A tyrosine on a surface loop marks this binding site, offering a ring to lean against and a hydroxyl for hydrogen bonds. It belongs to a putative 3-methyladenine DNA glycosylase from unclassified Alphaproteobacteria, and the sequence here may be just one domain of that protein. The binder is a helical minibinder of 83 residues. Every complex described is a model, and every outcome is a prediction drawn from such models, with nothing measured.

Target sequence: MQKLDRDFFLQNSDDVAIKLLGKMMVINHSQNQQFKAIITETESYRGADPASHASSKMTSRNQAMFMSCGTIYVYLIYGMHYCLNFVCEAEGFPSAVLIRAVQVFEPNFLELDGPGRVCKNLKIDKSFNKTNIFIERKIEVFDVANKVKYLKLPRVGISKNKEALLRFKIIK

Starting binder: QTFAELRREFAGHPIFNQVARDLAKWRRYLRRLANGEDPNEPPTEESIQAEIARMTTADLREYLDDLGIELEEFLEHLRRTQQ

Predicted starting complex, target first:
Amino acid sequence: MQKLDRDFFLQNSDDVAIKLLGKMMVINHSQNQQFKAIITETESYRGADPASHASSKMTSRNQAMFMSCGTIYVYLIYGMHYCLNFVCEAEGFPSAVLIRAVQVFEPNFLELDGPGRVCKNLKIDKSFNKTNIFIERKIEVFDVANKVKYLKLPRVGISKNKEALLRFKIIK
Amino acid sequence: QTFAELRREFAGHPIFNQVARDLAKWRRYLRRLANGEDPNEPPTEESIQAEIARMTTADLREYLDDLGIELEEFLEHLRRTQQ
């Protein structure tokens, strides 16, 4: 299996969000503990988008979005759950893909629906924030030969630009 | 427990207030879209409070579930952080 490269993540995050569907994530916690999961639902957020964290300006919270592609952006909302994002496009241009759902197959089969459940069950917390999938490799993403059918849907939990269909979900 | 009861229990809780307002903005957006209005028109405080008054606990559960949050876990978290 071959890792997705930097050129893949340099693409427009709308395209990356679609193309990540069916790809495999590996989460590395220690030499003895890994989770392996297939990405099943994504959302795209870009700086010009009113719904993006970076639609106004760089803040201490959203600083990761402005870093190089492959940067992991993890944030806490409502004081209790984390959301996992991969930064896309050129450094300085804020864009990211939110991982909303995965299907875990190692160590056990488990469907995780909703970004809070993804991070909670994969034990992804703020220590992952601002690390990079090509450098620290706390998370690695692999190009597996999966052809997928998917729906384009409105994004969840936003009040602006909802008519933009930037949530992508696998159809089984 | 009804949403009115939750509002009374968590009156002044910043996390509850944020969640309730975010859900109200989402519901307002959908209602305006369905009515052929501009869904992106900034809400007034009055319109947000009107939406909150119509919300149910089922609305809150569905919203949180879409985010991958269990309602009961959320409520326990709020009770733990309340004064």

The tyrosine is target Y78. At the start, binder residues I15, Q18, V19 and D22 of helix 2 surround it, together with Y63 and L67 of helix 4. The end of helix 4 and the following loop meet target R100, G116 and R117, while helix 5 lies against target M80. Each variant is made from the parent, the best design so far, and changes always refer to the binder.

## Serine at 18

We need a binder at least as good as the parent. Does Q18S clear that bar? Yes, it is predicted to match it. Q18, in helix 2, rests against target Y78, and the shorter serine only grazes it. That contact seems to contribute little, perhaps because other binder residues also surround the ring. With no gain, the parent stays.

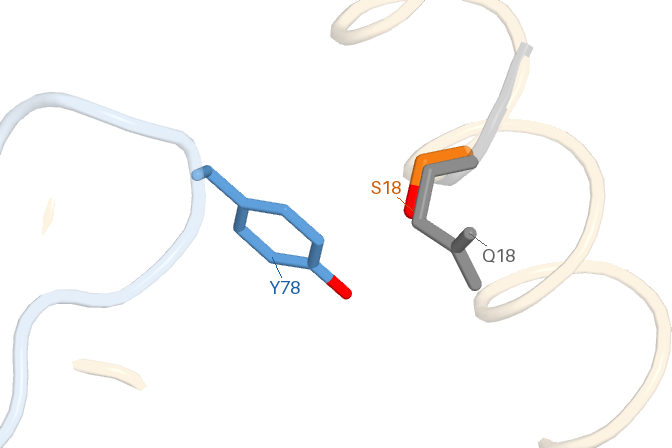
Q18S beside target Y78, with the old side chain gray, the new one orange and target residues blue. Dashes in these pictures mark polar contacts in a single prediction; the text follows the consensus of the predictions, so the two can differ.

## Asparagine at 18

Would swapping the parent for Q18N improve our predicted binding? No, it is a lateral move. Asparagine keeps the amide of glutamine but is one carbon shorter, and it too hardly reaches target Y78. Position 18 evidently tolerates small polar side chains. The parent is kept.

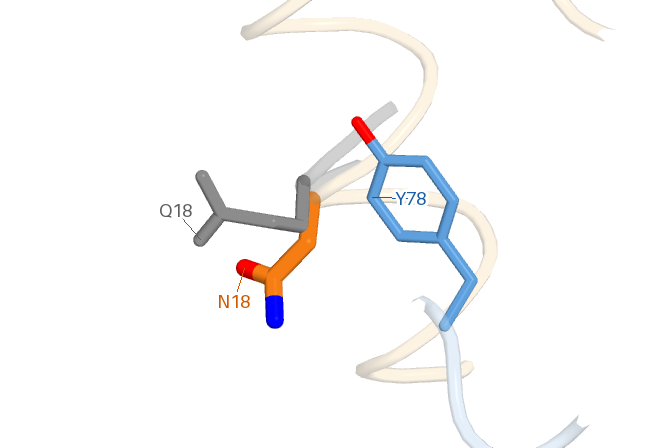
Q18N beside target Y78.

## Positions 55 and 77

Will M55L/H77F let the binder engage the target more strongly? Yes, more strongly, by prediction. Loop position 55 makes no lasting target contact with either side chain. In helix 5, H77 lies against target M80 and hydrogen-bonds to the backbone of target G79. Phenylalanine gives up that bond and lies against both residues, while binder E73 loses its contact with M80.

A nonpolar ring suits a methionine and the exposed backbone of a glycine, so H77F is a plausible cause, though M55L is not tested apart from it. Both changes enter the new parent.

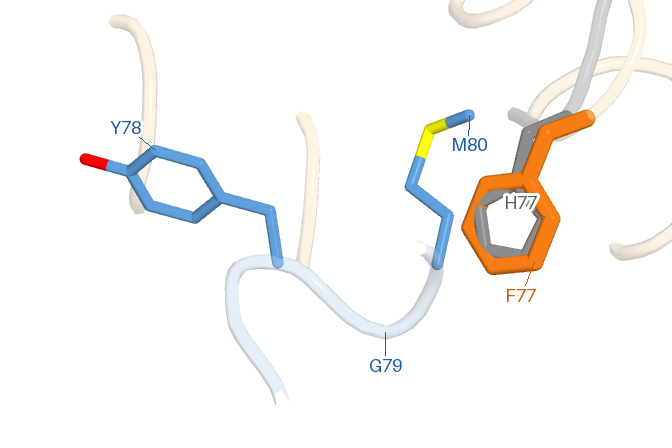
H77F with target Y78, G79 and M80.

## Positions 18 and 77

Is Q18E/F77I at least as good as the parent? No, it is predicted to fall short. Glutamate at 18 leans on target Y78 as glutamine does. Isoleucine at 77 keeps target M80 but loses G79, and binder I69 also comes away from M80. A branched side chain may cover this patch less well than a flat ring, although the new charge at 18 could share the blame. Neither change is kept.

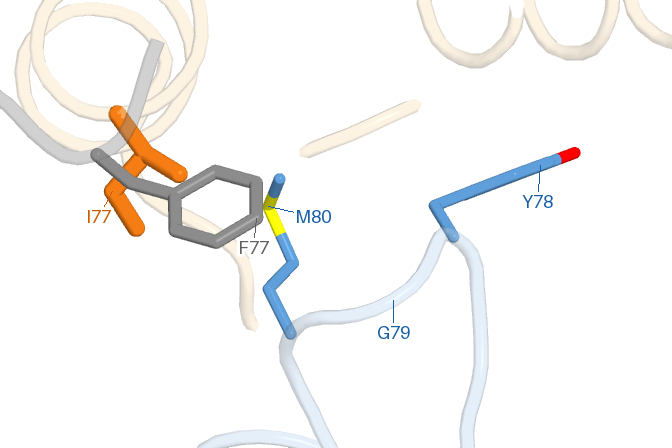
F77I with target Y78, G79 and M80.

## Glutamine at 65

Would trading the parent for D65Q improve our hit on the target? No, the prediction is a setback. D65, near the end of helix 4, holds target R117 through a backbone hydrogen bond and a salt bridge. Neutral glutamine keeps only the backbone bond. The likely cost is that it gives up the charge pairing and supplies nothing in its place. The parent retains D65.

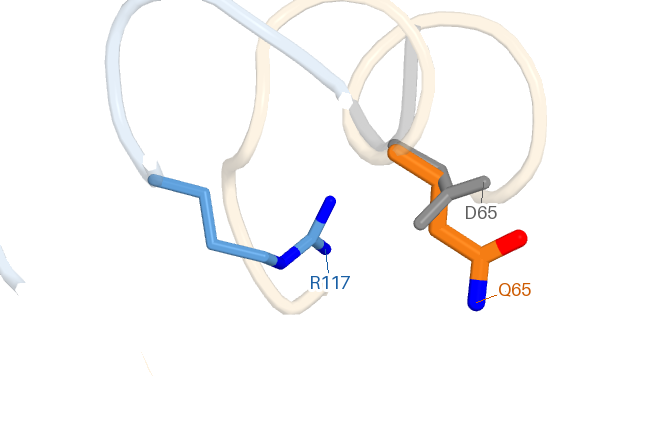
D65Q beside target R117.

## Methionine at 74

Does F74M give a tighter predicted grip? No, it is about as tight. F74, in helix 5, sits against target M80. Flexible methionine preserves that contact and also reaches target Y78, with no net benefit. Either hydrophobic side chain appears to serve, and the parent stands.

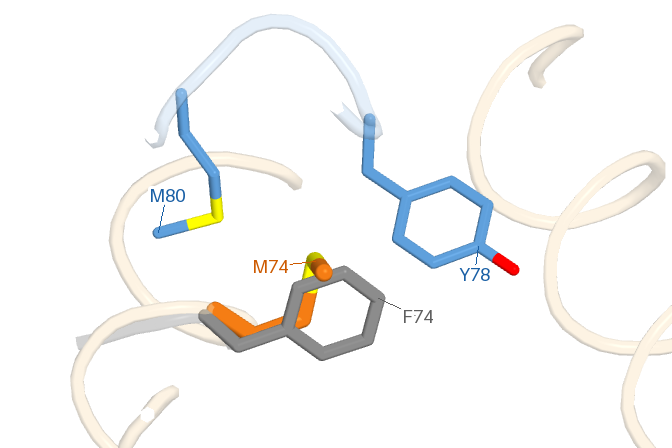
F74M with target Y78 and M80.

## Positions 26, 29 and 42

Does W26Y/Y29F/P42E meet the standard set by the parent? Yes, and it is predicted to surpass it. In the parent, W26 and Y29 of helix 2 both rest on target K162. Now Y26 lies along target V156, G157 and I158, and F29 meets target I158, S159, K160 and A164. Loop position 42, previously out of steady contact, just brushes target K160 as glutamate.

The slimmer rings seem to let helix 2 settle along this target loop, whose valine, glycine and isoleucine offer a good surface for aromatics. The credit cannot be divided among the changes, and all three pass to the new parent.

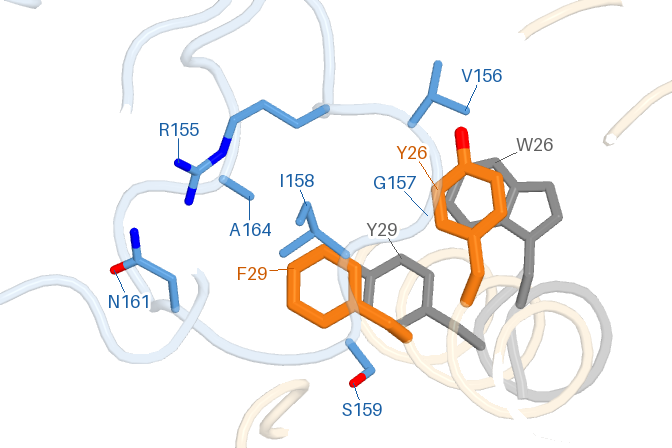
W26Y and Y29F with the target stretch from R155 to S159, plus N161 and A164.

## Positions 66, 70 and 77

Would D66N/E70S/F77S be an improvement on the parent? No, it is a predicted step back. In helix 4, N66 keeps the backbone hydrogen bond to target R100 and the contact with target V156, adding a hydrogen bond to the V156 backbone. But serine at loop position 70 loses the salt bridge to target R117, and serine at 77 loses target G79 and scarcely meets M80.

The binder also shifts. Its L67 gains a backbone hydrogen bond to target H81, while its Y26, F29 and N40 lose their holds on target G157, K160 and N161, respectively. The new bonds apparently cannot repay these losses, and the variant is dropped.

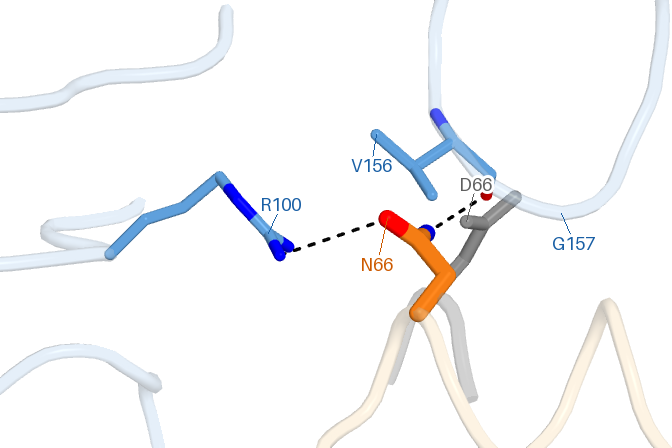
D66N with target R100, V156 and G157, the old binder laid onto the new pose.

## Positions 26 and 69

Will Y26G/I69N make the binder hold on more strongly? No, it is predicted to hold far less strongly. Glycine removes the ring that covers target V156 through I158, leaving a faint touch on I158, and binder F29 loses target S159. In the loop after helix 4, I69 nestles against target M80 and H81. Asparagine stays with H81 and hydrogen-bonds to it, but abandons M80. Nonpolar coverage is lost at both ends of the site, which probably explains the size of the drop. The parent stays.

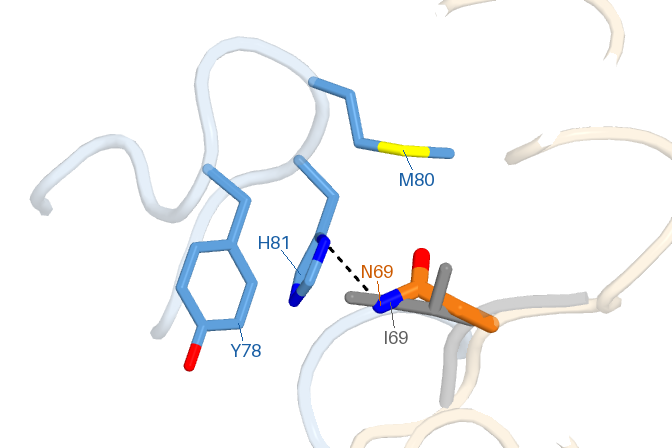
I69N with target Y78, M80 and H81.

## Tyrosines at 18 and 22

Can Q18Y/D22Y equal or beat the parent? No, it falls far short in the prediction. Y18 leans on target Y78, which Q18 only grazes in this parent's model. Y22 gives up the aspartate's hydrogen bond to Y78 and instead lies against target G157 and I158, bonding to the G157 backbone. Meanwhile binder Y26 loses target V156 and G157, and binder F29 loses target S159.

The added bulk may crowd Y26 out of its place, so new contacts come at the expense of established ones. Both changes are discarded.

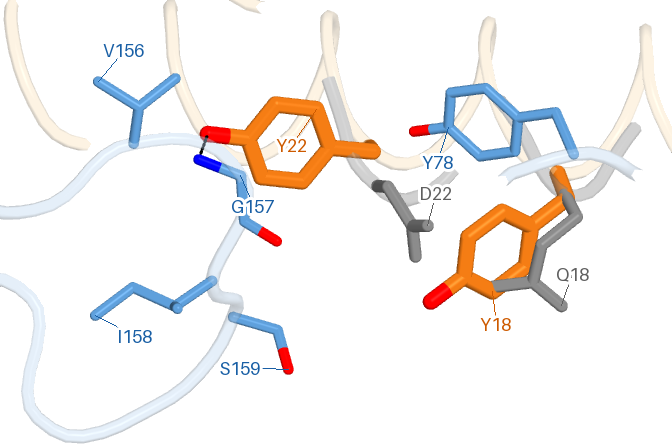
Q18Y and D22Y with target Y78 and V156 through S159.

## Positions 33, 40 and 65

Would switching to L33T/N40S/D65Y improve predicted binding? No, it is a sideways step. In helix 2, L33 lightly touches target P154 and A164, and threonine loses that touch. Loop residue N40 meets target K160 and N161 and hydrogen-bonds to the N161 backbone, whereas serine only skims target K162. Y65 loses the salt bridge to target R117 but keeps the backbone bond and lays its ring against the arginine.

Aromatic rings pair well with arginine, so tyrosine may supply the compensation that glutamine lacks, though the accompanying changes leave this uncertain. The parent is unchanged.

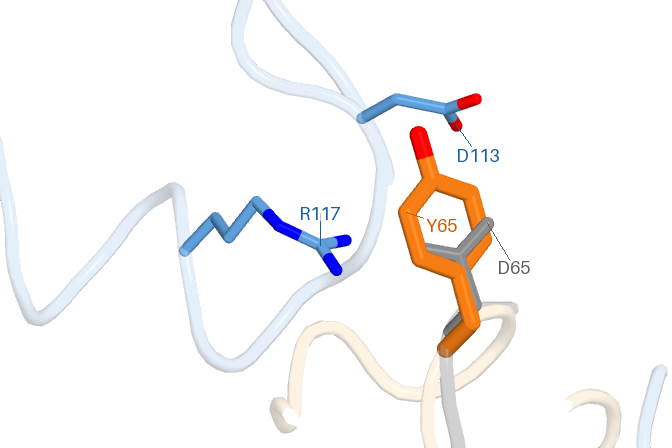
D65Y with target D113 and R117.

## Phenylalanine at 26

Does Y26F strengthen the modeled interaction? No, it weakens it. Only a hydroxyl is removed, yet the ring goes from lying along target V156 through I158 to merely skimming R155, V156 and I158. Binder F29 also loses target K160. Binder D66 gains salt bridges to target R100 and R167, but the design still fares worse.

The hydroxyl may help seat the ring, although no hydrogen bond from it to the target appears, so the contacts do not fully explain the preference. Y26 stays.

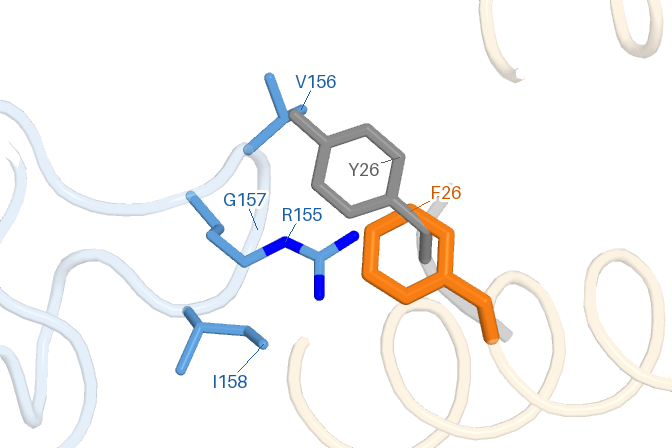
Y26F with target R155 through I158.

## Positions 26, 40 and 67

Does Y26Q/N40D/L67M reach the parent's level? No, it is predicted to land below it. Q26 makes only glancing contact with target G157 and K162, and binder F29 loses target K160. D40 gives up the backbone hydrogen bond to target N161 and is left just brushing it. In helix 4, M67 keeps the backbone-to-backbone bond with target G116 but loses the leucine's contact with target Y78. Every change loosens something, so none can be singled out, and none is kept.

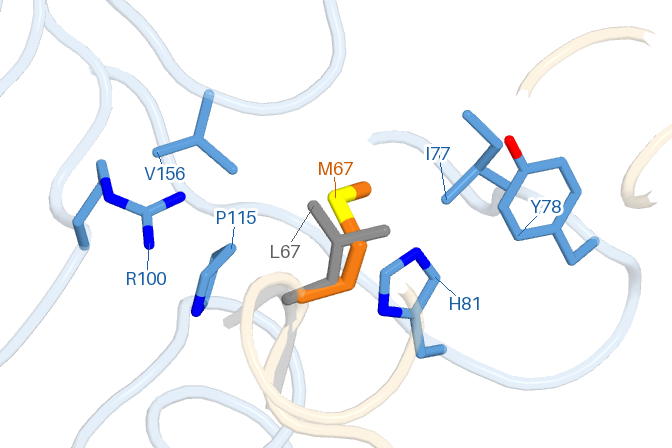
L67M with target I77, Y78, H81, R100, P115 and V156.

## Glutamate at 66

Would replacing the parent with D66E improve our hit? Yes, an improvement is predicted. Glutamate makes the same contacts as aspartate, a backbone hydrogen bond to target R100 and a resting place on target V156. The gains appear in helix 2, where binder F29 reaches target N161 and L33 settles against target P154 and A164. The extra carbon may let the binder sit more snugly along this loop, but the local contacts do not show how. This variant becomes the parent.

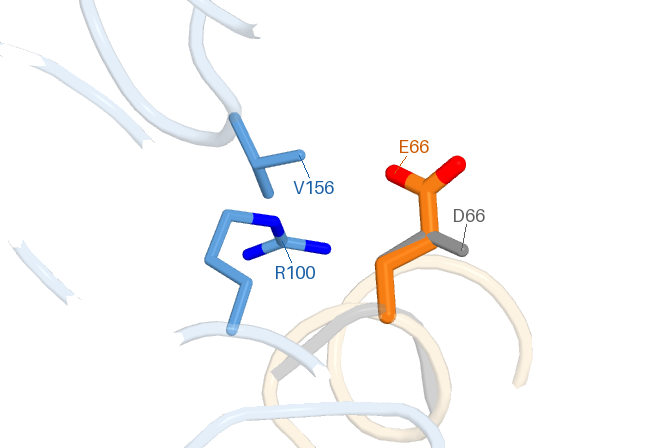
D66E with target R100 and V156.

## Positions 67 and 70

Will L67F/E70R bind the target more strongly? No, much less strongly, according to the model. F67 keeps the leucine's contacts with target Y78, V156 and G116 and adds target I77. R70 trades the salt bridge to target R117 for a slight touch between like charges. Binder D65 loses its backbone bond to R117, and binder F29 and L33 lose target K160 and P154, respectively.

Charge repulsion is a likely cause, though the larger ring at 67 may also push the binder out of place. The parent is retained.

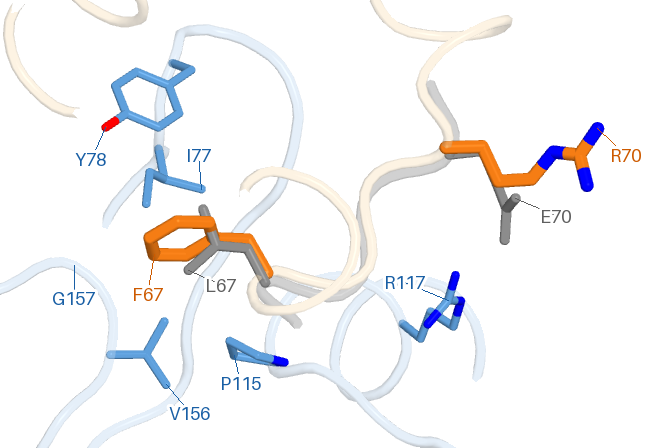
L67F and E70R with target I77, Y78, P115, R117, V156 and G157.

## Positions 19 and 26

Is V19K/Y26L a match for the parent? No, it is predicted to be far worse. In the parent, V19 sits against target Y78, and Y26 against target V156 and G157. The variant yields no reliable bound arrangement, so its contacts cannot be read. A long, charged lysine may fit poorly in the valine's place, and leucine may be a poor substitute for the ring, but both ideas are conjecture. Neither change is adopted.

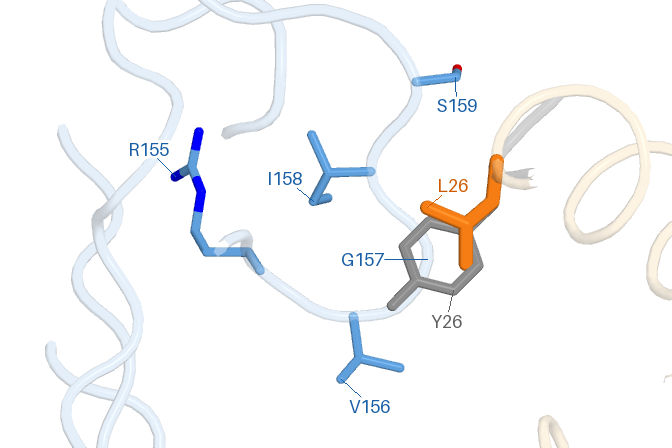
Y26L with target R155 through S159, the variant laid onto the parent's pose.

## What this target wants

The best design overall carries W26Y/Y29F/P42E/M55L/D66E/H77F. It is predicted to bind far better than the starting design, and its interface is modeled with confidence.

Final binder: QTFAELRREFAGHPIFNQVARDLAKYRRFLRRLANGEDPNEEPTEESIQAEIARLTTADLREYLDELGIELEEFLEFLRRTQQ

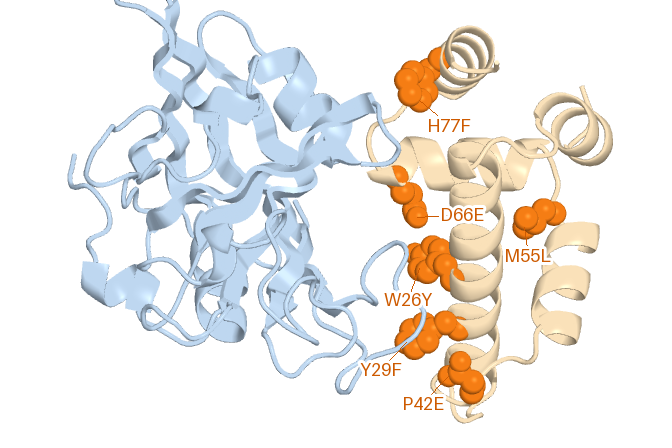
The whole final complex, with the target pale blue, the binder pale orange and side chains that differ from the start as orange spheres.

Around target Y78, the predictions favor keeping the nonpolar binder residues I15, V19 and L67, with D22 and Y63 as hydrogen-bond partners. Position 18 is more forgiving, accepting glutamine, serine or asparagine.

Along the target loop from P154 to A164, they favor tyrosine at binder position 26, where even phenylalanine does worse. F29 and L33 extend the contact, and glutamate is preferred to aspartate at 66. Near target G79, M80 and H81, the favored binder surface is hydrophobic, with isoleucine at 69, phenylalanine or methionine at 74, and phenylalanine at 77.

Facing target R117, the predictions favor acidic side chains at binder positions 65 and 70, with tyrosine a possible alternative at 65. The backbone of binder residues 65 through 68 also bonds to target R100, G116 and R117.

They argue against replacing Y26 or putting glutamine at 65. With less certainty, since these changes come in combinations, they also argue against a positive charge at 70 or 19, added bulk at 18 and 22 together, and small polar side chains at 69 or 77. An extra hydrogen bond is not expected to help when it comes with a loss of nonpolar contact across the site.